Researcher: The target is BolA-like protein 2 from Protostomia: MSITVEQLKTKLIDKLAATHVEIEDVSDGCGAKFVAKIVSSKFDGLSLLEQHRLVNEAIADEMNLIHSFRMKTMTPEKFAAESSK

The starting antibody Fv, numbered sequentially along each chain, is: VH: QVQLQQSGPRLVRPSQTLSLTCAISGDSSITSYSTWSWIRQSPSRGLEWLGRTYYKFRWRNDYAVSVKSRITVNPDTSRNQFTLQLNSVTPEDTALYYCARAESLYPTGDFGPLEYWGQGTLVTVSS VL: QSALTQPASVSGSPGQSITISCTGTSSSKLLMDFVNWYQQHPDKAPKVLLYEVDYRASGVSSRFSGSKSGNTASLTISGLQAEDQADYHCSSVTTSDNIVFGGGTKLTVL

Structure prediction before any mutation:
Amino acid sequence: MSITVEQLKTKLIDKLAATHVEIEDVSDGCGAKFVAKIVSSKFDGLSLLEQHRLVNEAIADEMNLIHSFRMKTMTPEKFAAESSK
Amino acid sequence: QVQLQQSGPRLVRPSQTLSLTCAISGDSSITSYSTWSWIRQSPSRGLEWLGRTYYKFRWRNDYAVSVKSRITVNPDTSRNQFTLQLNSVTPEDTALYYCARAESLYPTGDFGPLEYWGQGTLVTVSS
Amino acid sequence: QSALTQPASVSGSPGQSITISCTGTSSSKLLMDFVNWYQQHPDKAPKVLLYEVDYRASGVSSRFSGSKSGNTASLTISGLQAEDQADYHCSSVTTSDNIVFGGGTKLTVL
Repeated sequence: MSITVEQLKTKLIDKLAATHVEIEDVSDGCGAKFVAKIVSSKFDGLSLLEQHRLVNEAIADEMNLIHSFRMKTMTPEKFAAESSK
Repeated sequence: QVQLQQSGPRLVRPSQTLSLTCAISGDSSITSYSTWSWIRQSPSRGLEWLGRTYYKFRWRNDYAVSVKSRITVNPDTSRNQFTLQLNSVTPEDTALYYCARAESLYPTGDFGPLEYWGQGTLVTVSS
Repeated sequence: QSALTQPASVSGSPGQSITISCTGTSSSKLLMDFVNWYQQHPDKAPKVLLYEVDYRASGVSSRFSGSKSGNTASLTISGLQAEDQADYHCSSVTTSDNIVFGGGTKLTVL
């Protein structure tokens, strides 16, 4: 059984109220390695490490089956600023 | 804070095994949620990441393709340290060797930069 | 040769701004959103300046800033000071979780 991009995306939206989620499976479709961009207002006021810990907690069950999950996390404000350059 | 202290021989003969130890002290232990890497530096190759060990349900390793067949990185929880073994060395392995730590909640891949570095050990491989 | 290309040297005068580039090849499978920058003075271990392209590490001056466009990340040092004379290394990661460093850039402050 493989963890899918859709499973991860759905859970991140639900648990973190994410307003933007990009996820790619970079393990040749094996569901073992992912690269993500996650935007949530729940990241406001948190250090980058604290933001990453929130994501890890949200998908803790899935992390048991994933070899790596690399993520870029940001607030909606930072995401909007990057989109306007 | 976290301190990394390296030890090991500075001269190794070709075809032998290079062995280095990195002891961890301060506010951290080898069992914290971090990754523990070895990096080397030479004038000809610059900085070169060699490999790491980390805990995710069990101890795991990632190794650079260039050294994967010769390298072992092991944790030693009883001594709060981790080691490098590089087999079958040649003069091309002469370098300044560093150990380093990157903090991570899940030690799969490198979530953060290499923030804590050992002092460096210059290892010469020659007859 | 590294999959991350940096200029071998850069120079500037005190008070000027300089930029150091770090370019991944299209075939390298490098994740350029995860570029880190390190400063290294002679006889010292590297010290992290920036991570994930544009986040400053704790205690790093706001004179250091980062950006990325396509496969090129950039470190900009504004208000150049003599103590900024050092080697600068970028790094990134592959999709196979290997760390890759650039070849390094020697910054000379004239």

Modeller: All structures and binding changes here are computed predictions, not experimental observations.

Researcher: What does VH T31->S/Y106->G do?

Modeller: It ranks about the same, so the start remains the running best. VH position 31 has no lasting target contact either way. Glycine gives up most of the tyrosine's packing against target N56, but neighbouring VH P107 settles there, which may compensate.

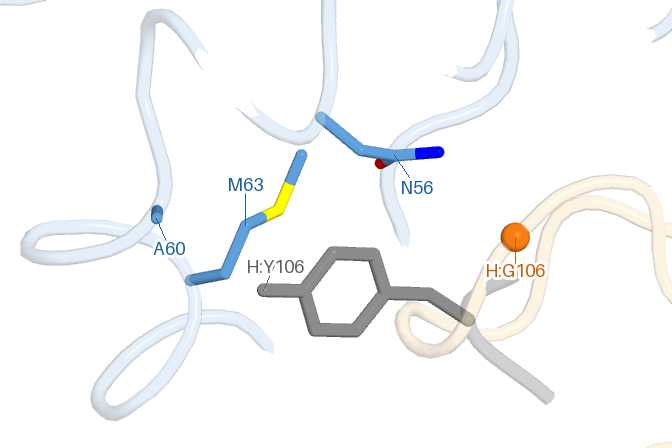
VH Y106->G near target N56, A60 and M63, with the old side chain gray, the new orange and target residues blue. The close-ups each come from a single predicted structure, whose polar contacts are dashed; the text counts only contacts that most of the models share.

Researcher: And VH Y54->H with VL L31->I/F34->W?

Modeller: Predicted affinity falls. VH position 54 loses a faint touch on target H67, while VL I31 still meets target V35. The tryptophan keeps target R70 and M71 and adds V35 and K72, so wider contact does not guarantee a better design.

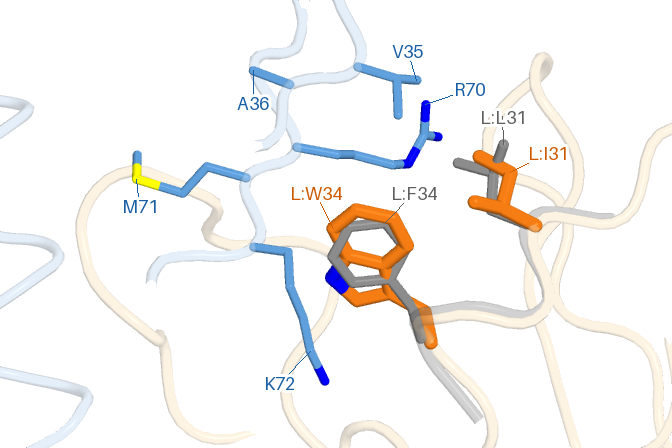
VL L31->I/F34->W beside target V35, A36, R70, M71 and K72.

Researcher: What about VH L105->Q with VL D33->T/F34->L?

Modeller: That ranks far worse. Beforehand, VL D33 rests on target K72 and VL F34 on target R70 and M71, while VH L105 has no stable contact. The new complex cannot be placed reliably, so its contacts offer no explanation.

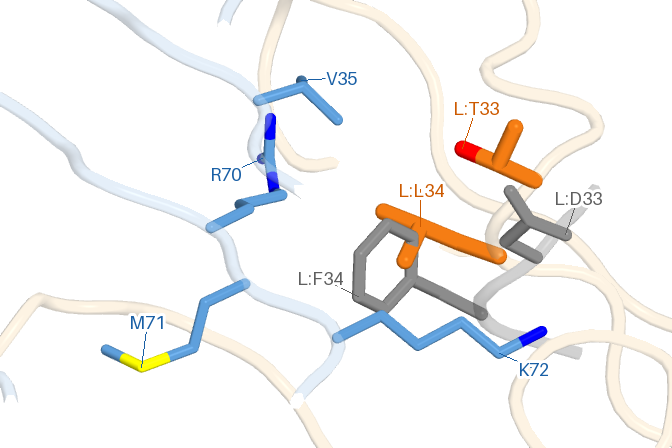
VL D33->T/F34->L with target V35, R70, M71 and K72.

Researcher: How does VH Y33->D/E115->D fare?

Modeller: Predicted affinity rises, making this the running best. Neither position holds a target contact before or after. VH D110 now packs against target R70, so the benefit may be indirect, perhaps through loop positioning.

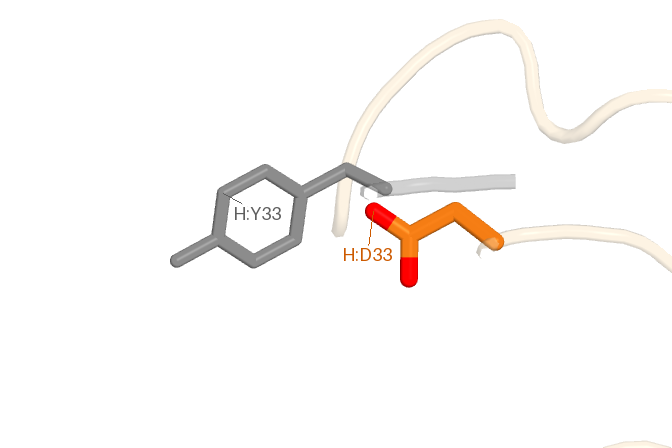
VH Y33->D, with no target residue near enough to draw.

Researcher: On that background, what about VH R60->L with VL D33->Q?

Modeller: It ranks worse. VH position 60 lets go of target H67. Neutral glutamine loses the aspartate's salt bridge to target K37 and only grazes V35 and K72. Either loss could outweigh removing a negative charge near target E82.

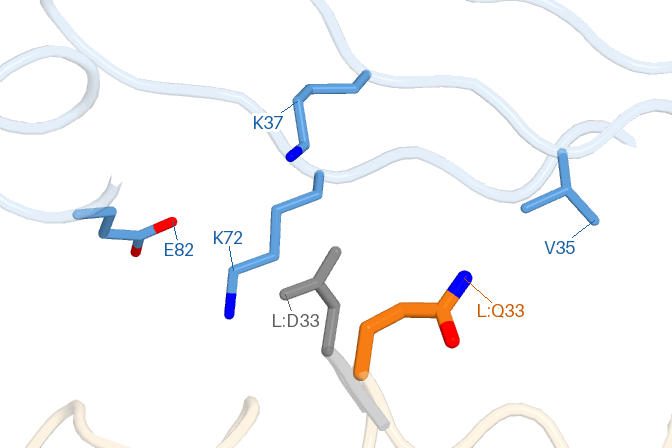
VL D33->Q near target V35, K37, K72 and E82.

Researcher: And VL L31->I/Y55->D?

Modeller: Predicted affinity falls sharply. VL I31 keeps target V35, but VL position 55 trades packing on target L48 for a salt bridge to K78. VL D54 also pairs with target K72. Charge pairs may be poor substitutes for covering that hydrophobic leucine, though the isoleucine could contribute.

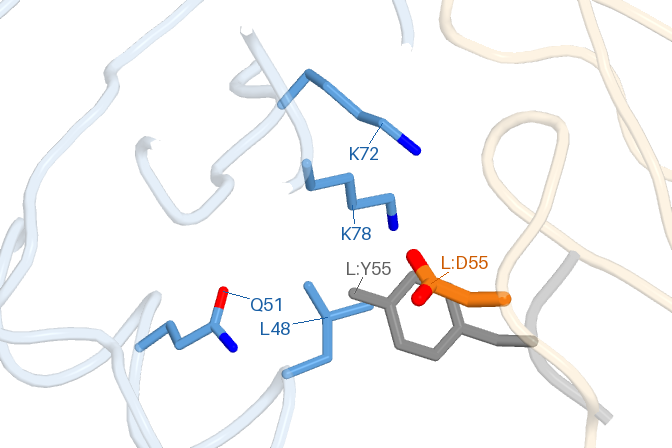
VL Y55->D beside target L48, Q51, K72 and K78.

Researcher: What happens with VH R60->Y/Y106->S/T108->Y?

Modeller: It ranks better and becomes the running best. VH Y60 keeps the packing on target H67. VH Y106 has been hydrogen bonding to target H52 and packing on H52 and M71; serine merely brushes N56, and VH L105 takes over target H52. VH Y108 retains the threonine's contact with target M63, adding N56 and a backbone-to-backbone hydrogen bond with F69. This plausibly seats CDR-H3 against a target strand, but no single change can be credited.

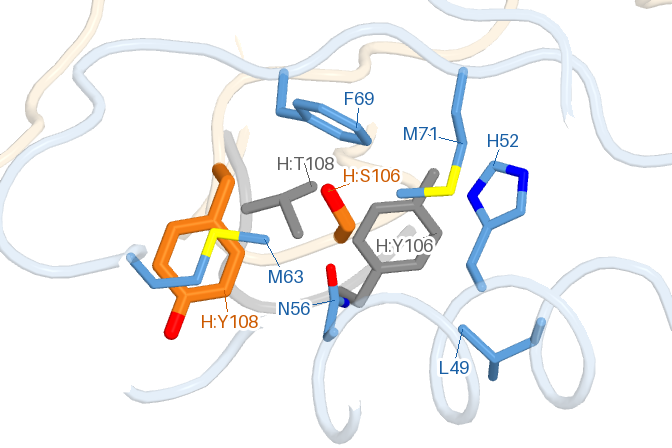
VH Y106->S/T108->Y among target L49, H52, N56, M63, F69 and M71.

Researcher: What about VH Y60->R/Y108->T/F111->M?

Modeller: Predicted affinity falls. VH R60 hydrogen bonds to target H67, and VH position 111 still only skims target R70. VH T108 keeps target M63 and bonds to the F69 backbone, but loses the N56 packing and backbone-to-backbone pairing, which may matter.

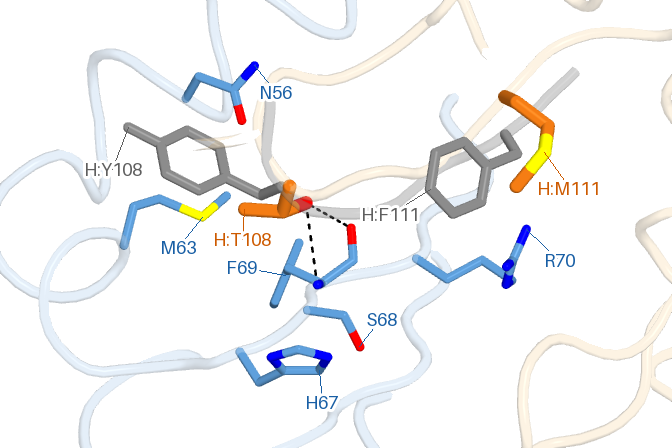
VH Y108->T/F111->M near target N56, M63, H67, S68, F69 and R70.

Researcher: And VH D110->V with VL D33->W?

Modeller: The design ranks far worse. Valine still lies against target R70, but without the aspartate's salt bridge to it or hydrogen bond to the M71 backbone. Tryptophan covers target K72, M74 and E82 but forfeits the K37 salt bridge. Hydrophobic bulk seems unable to replace these polar links.

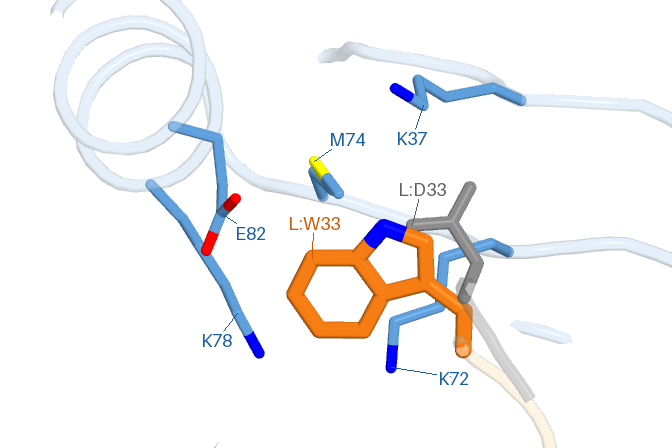
VL D33->W beside target K37, K72, M74, K78 and E82.

Researcher: How about VH G109->Y with VL F34->L?

Modeller: Predicted affinity falls steeply. Where glycine grazes target S68 and R70, tyrosine reaches I66 and H67, and CDR-H3 loses its bonds to the target backbone at F69 and M71. VL L34 keeps target R70 but drops M71 and K72. A displaced loop or the missing VL ring could be responsible.

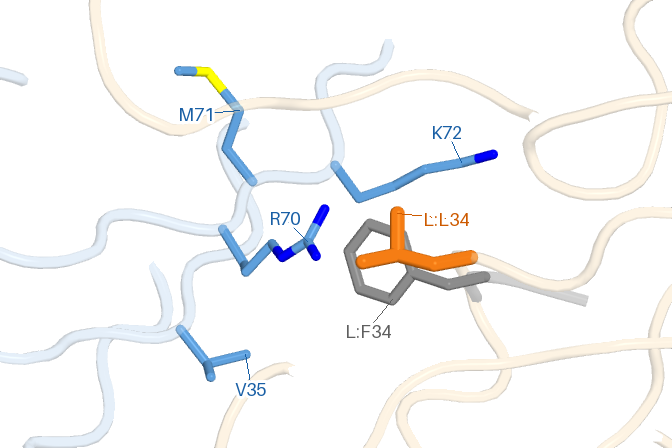
VL F34->L near target V35, R70, M71 and K72.

Researcher: What does VL F34->E/V53->W give?

Modeller: It ranks much worse. Glutamate exchanges the ring's packing across target R70, M71 and K72 for an R70 salt bridge. Tryptophan expands valine's faint touch on target K72 into packing on K72, M74 and K78. Meanwhile VH L105 leaves target H52 and VL V93 leaves target R70. The lost packing apparently outweighs the gains.

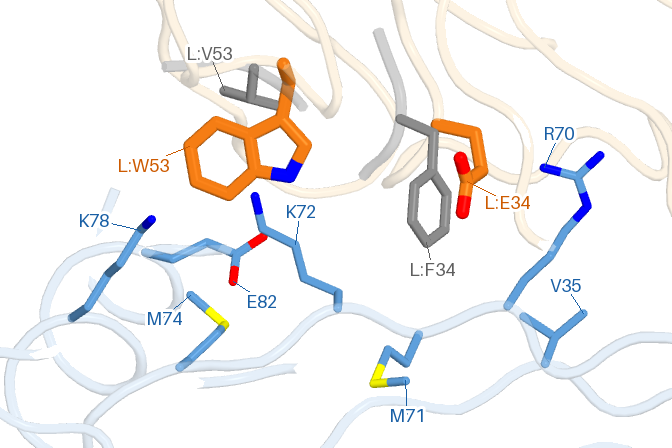
VL F34->E/V53->W with target residues including R70, M71, K72, M74 and K78.

Researcher: And VH Y60->E with VL D33->W/F34->Y?

Modeller: There is a large fall in predicted affinity. VH E60 scarcely reaches target H67, and VL W33 replaces the target K37 salt bridge with packing. VL Y34 stays on target R70 and M71 and hydrogen bonds to the M71 and K72 backbone, without rescuing the combination.

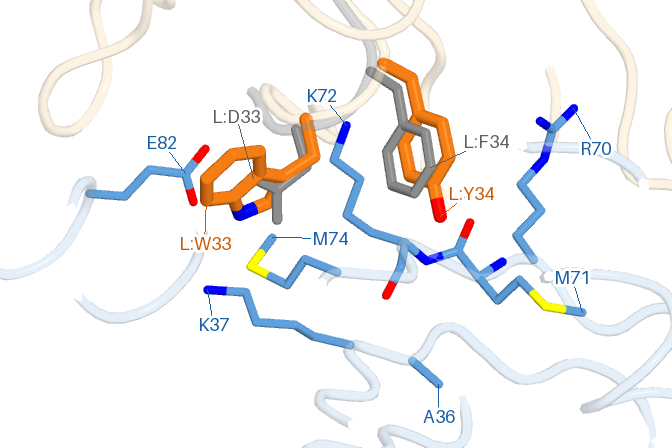
VL D33->W/F34->Y near target residues including K37, R70, M71, K72 and E82.

Researcher: What about VH Y60->F with VL D54->G?

Modeller: This ranks far worse. Lacking the hydroxyl, VH F60 no longer holds target H67. VL G54 makes backbone hydrogen bonds to target K78 and E82 but loses the K78 salt bridge, and VL K68 loses its own to target E82. Either change could explain the result, despite new contacts nearby.

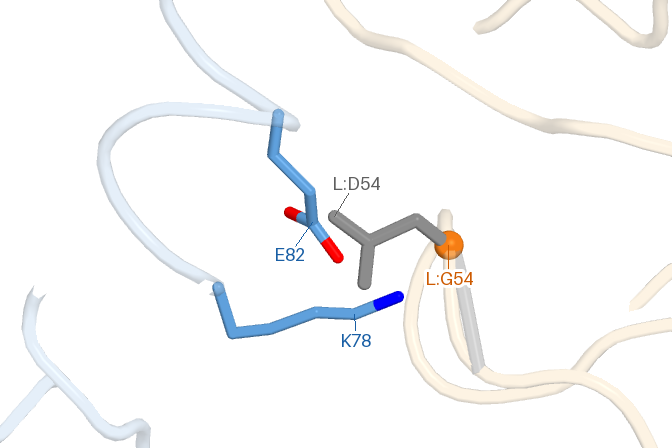
VL D54->G near target K78 and E82, with the old binder overlaid on the new pose.

Researcher: How does VH F111->E with VL E52->W/Y55->E do?

Modeller: Predicted affinity falls. VH position 111 remains marginal at target R70. VL W52 adds target H52 but sacrifices a K72 salt bridge, while VL E55 keeps target L48 and pairs with K78. VH L105 loses target H52 and VH D110 its bond to target M71, suggesting that the tryptophan crowds CDR-H3.

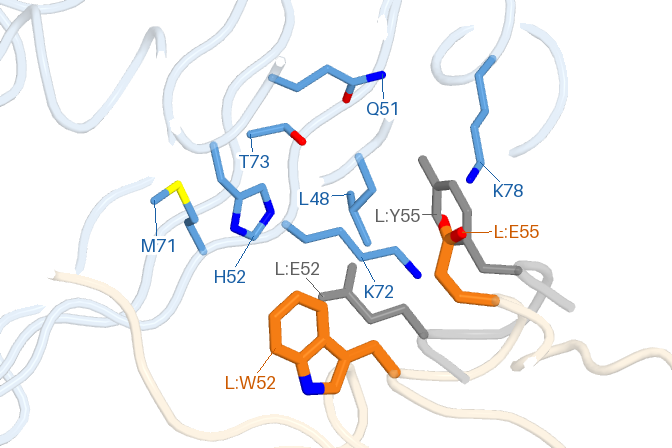
VL E52->W/Y55->E among target residues including L48, H52, M71, K72 and K78.

Researcher: And VH Y108->R with VL Y51->E/V53->I?

Modeller: It ranks worse. Arginine keeps target M63 and gains N64, abandoning N56 and the F69 backbone bond. VL E51 still meets target L48, putting charge against a hydrophobic side chain, which is probably unfavorable. VL I53, like valine, hardly contacts target K72.

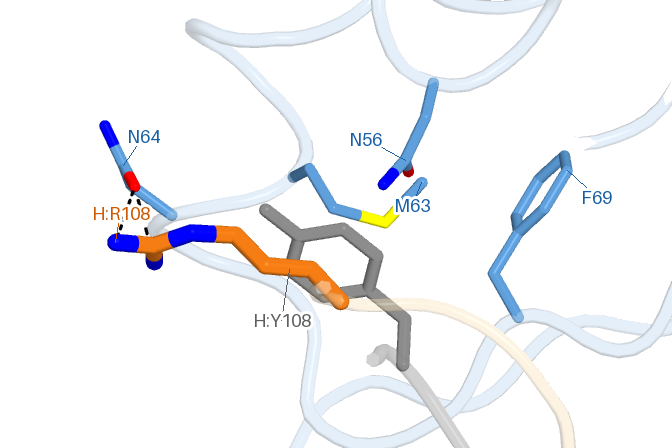
VH Y108->R beside target N56, M63, N64 and F69.

Researcher: What about VH Y108->N with VL F34->S?

Modeller: Predicted affinity falls. Asparagine preserves the contact with target M63 and the F69 backbone bond, but not the N56 packing. Serine offers a hydrogen bond to target R70 in place of packing across R70, M71 and K72. Small polar groups appear insufficient to replace both rings.

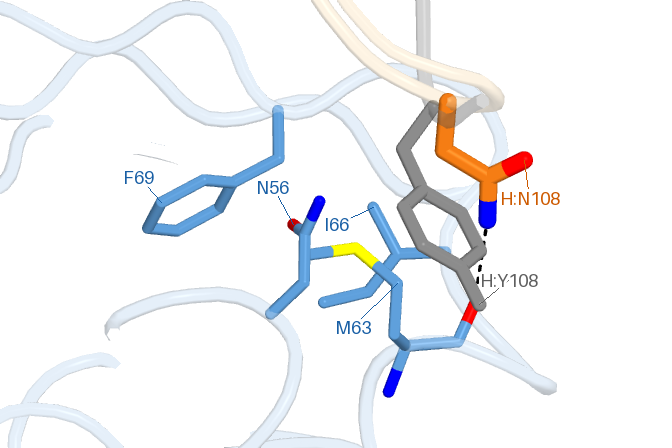
VH Y108->N near target N56, M63, I66 and F69.

Researcher: And VH E103->P/G109->L?

Modeller: Predicted affinity rises, and both changes are kept. Leucine turns glycine's glancing contacts into packing on target H67 and S68. Proline, like the glutamate, has no persistent target contact, but may stiffen the loop. Hydrogen bonds involving backbone now link VH K56, L105 and F111 to target I66, H52 and R70 respectively, although VH D110 loses its salt bridge to target R70.

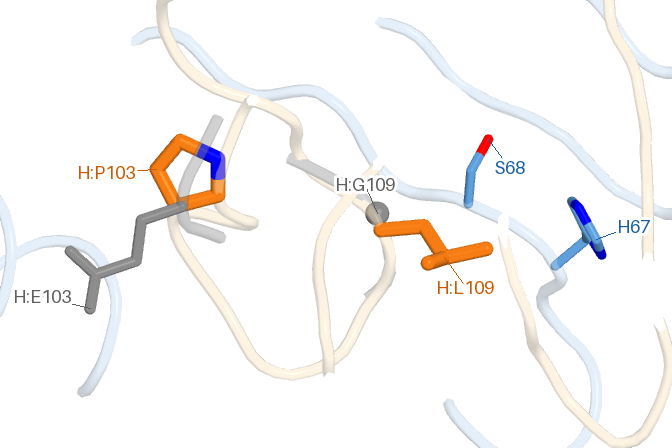
VH E103->P/G109->L with target H67 and S68.

Researcher: Which design is best overall?

Modeller: The one carrying VH Y33->D/R60->Y/E103->P/Y106->S/T108->Y/G109->L/E115->D, with VL unchanged. It ranks far better than the start, and its interface is predicted with confidence.

Its sequence is: VH: QVQLQQSGPRLVRPSQTLSLTCAISGDSSITSDSTWSWIRQSPSRGLEWLGRTYYKFRWYNDYAVSVKSRITVNPDTSRNQFTLQLNSVTPEDTALYYCARAPSLSPYLDFGPLDYWGQGTLVTVSS VL: QSALTQPASVSGSPGQSITISCTGTSSSKLLMDFVNWYQQHPDKAPKVLLYEVDYRASGVSSRFSGSKSGNTASLTISGLQAEDQADYHCSSVTTSDNIVFGGGTKLTVL

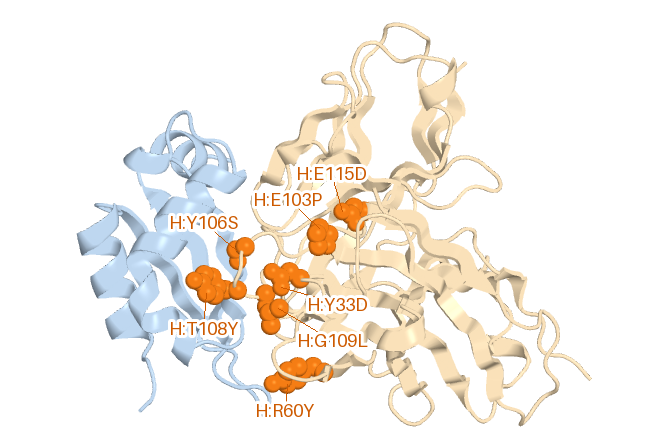
The final complex, with the target pale blue, the binder pale orange and side chains differing from the start as orange spheres.

Researcher: What does this target want from a binder?

Modeller: The predictions favor a CDR-H3 that hydrogen bonds along target F69 to M71, with tyrosine at VH 108 over target N56 and M63, leucine at VH 109 against target H67 and S68, and aspartate at VH 110 reaching the target M71 backbone. VH L105 covers target H52, and VH Y60 covers target C30 and H67.

In VL, they favor phenylalanine at 34 across target R70 to K72, tyrosines at 51 and 55 on target L48, and aspartates at 33 and 54 facing target K37 and K78. They disfavor trading those rings for charged or small side chains, or replacing salt-bridging acids with bulk, even when new contacts appear. Because every design combines changes, each preference at a single position remains an inference.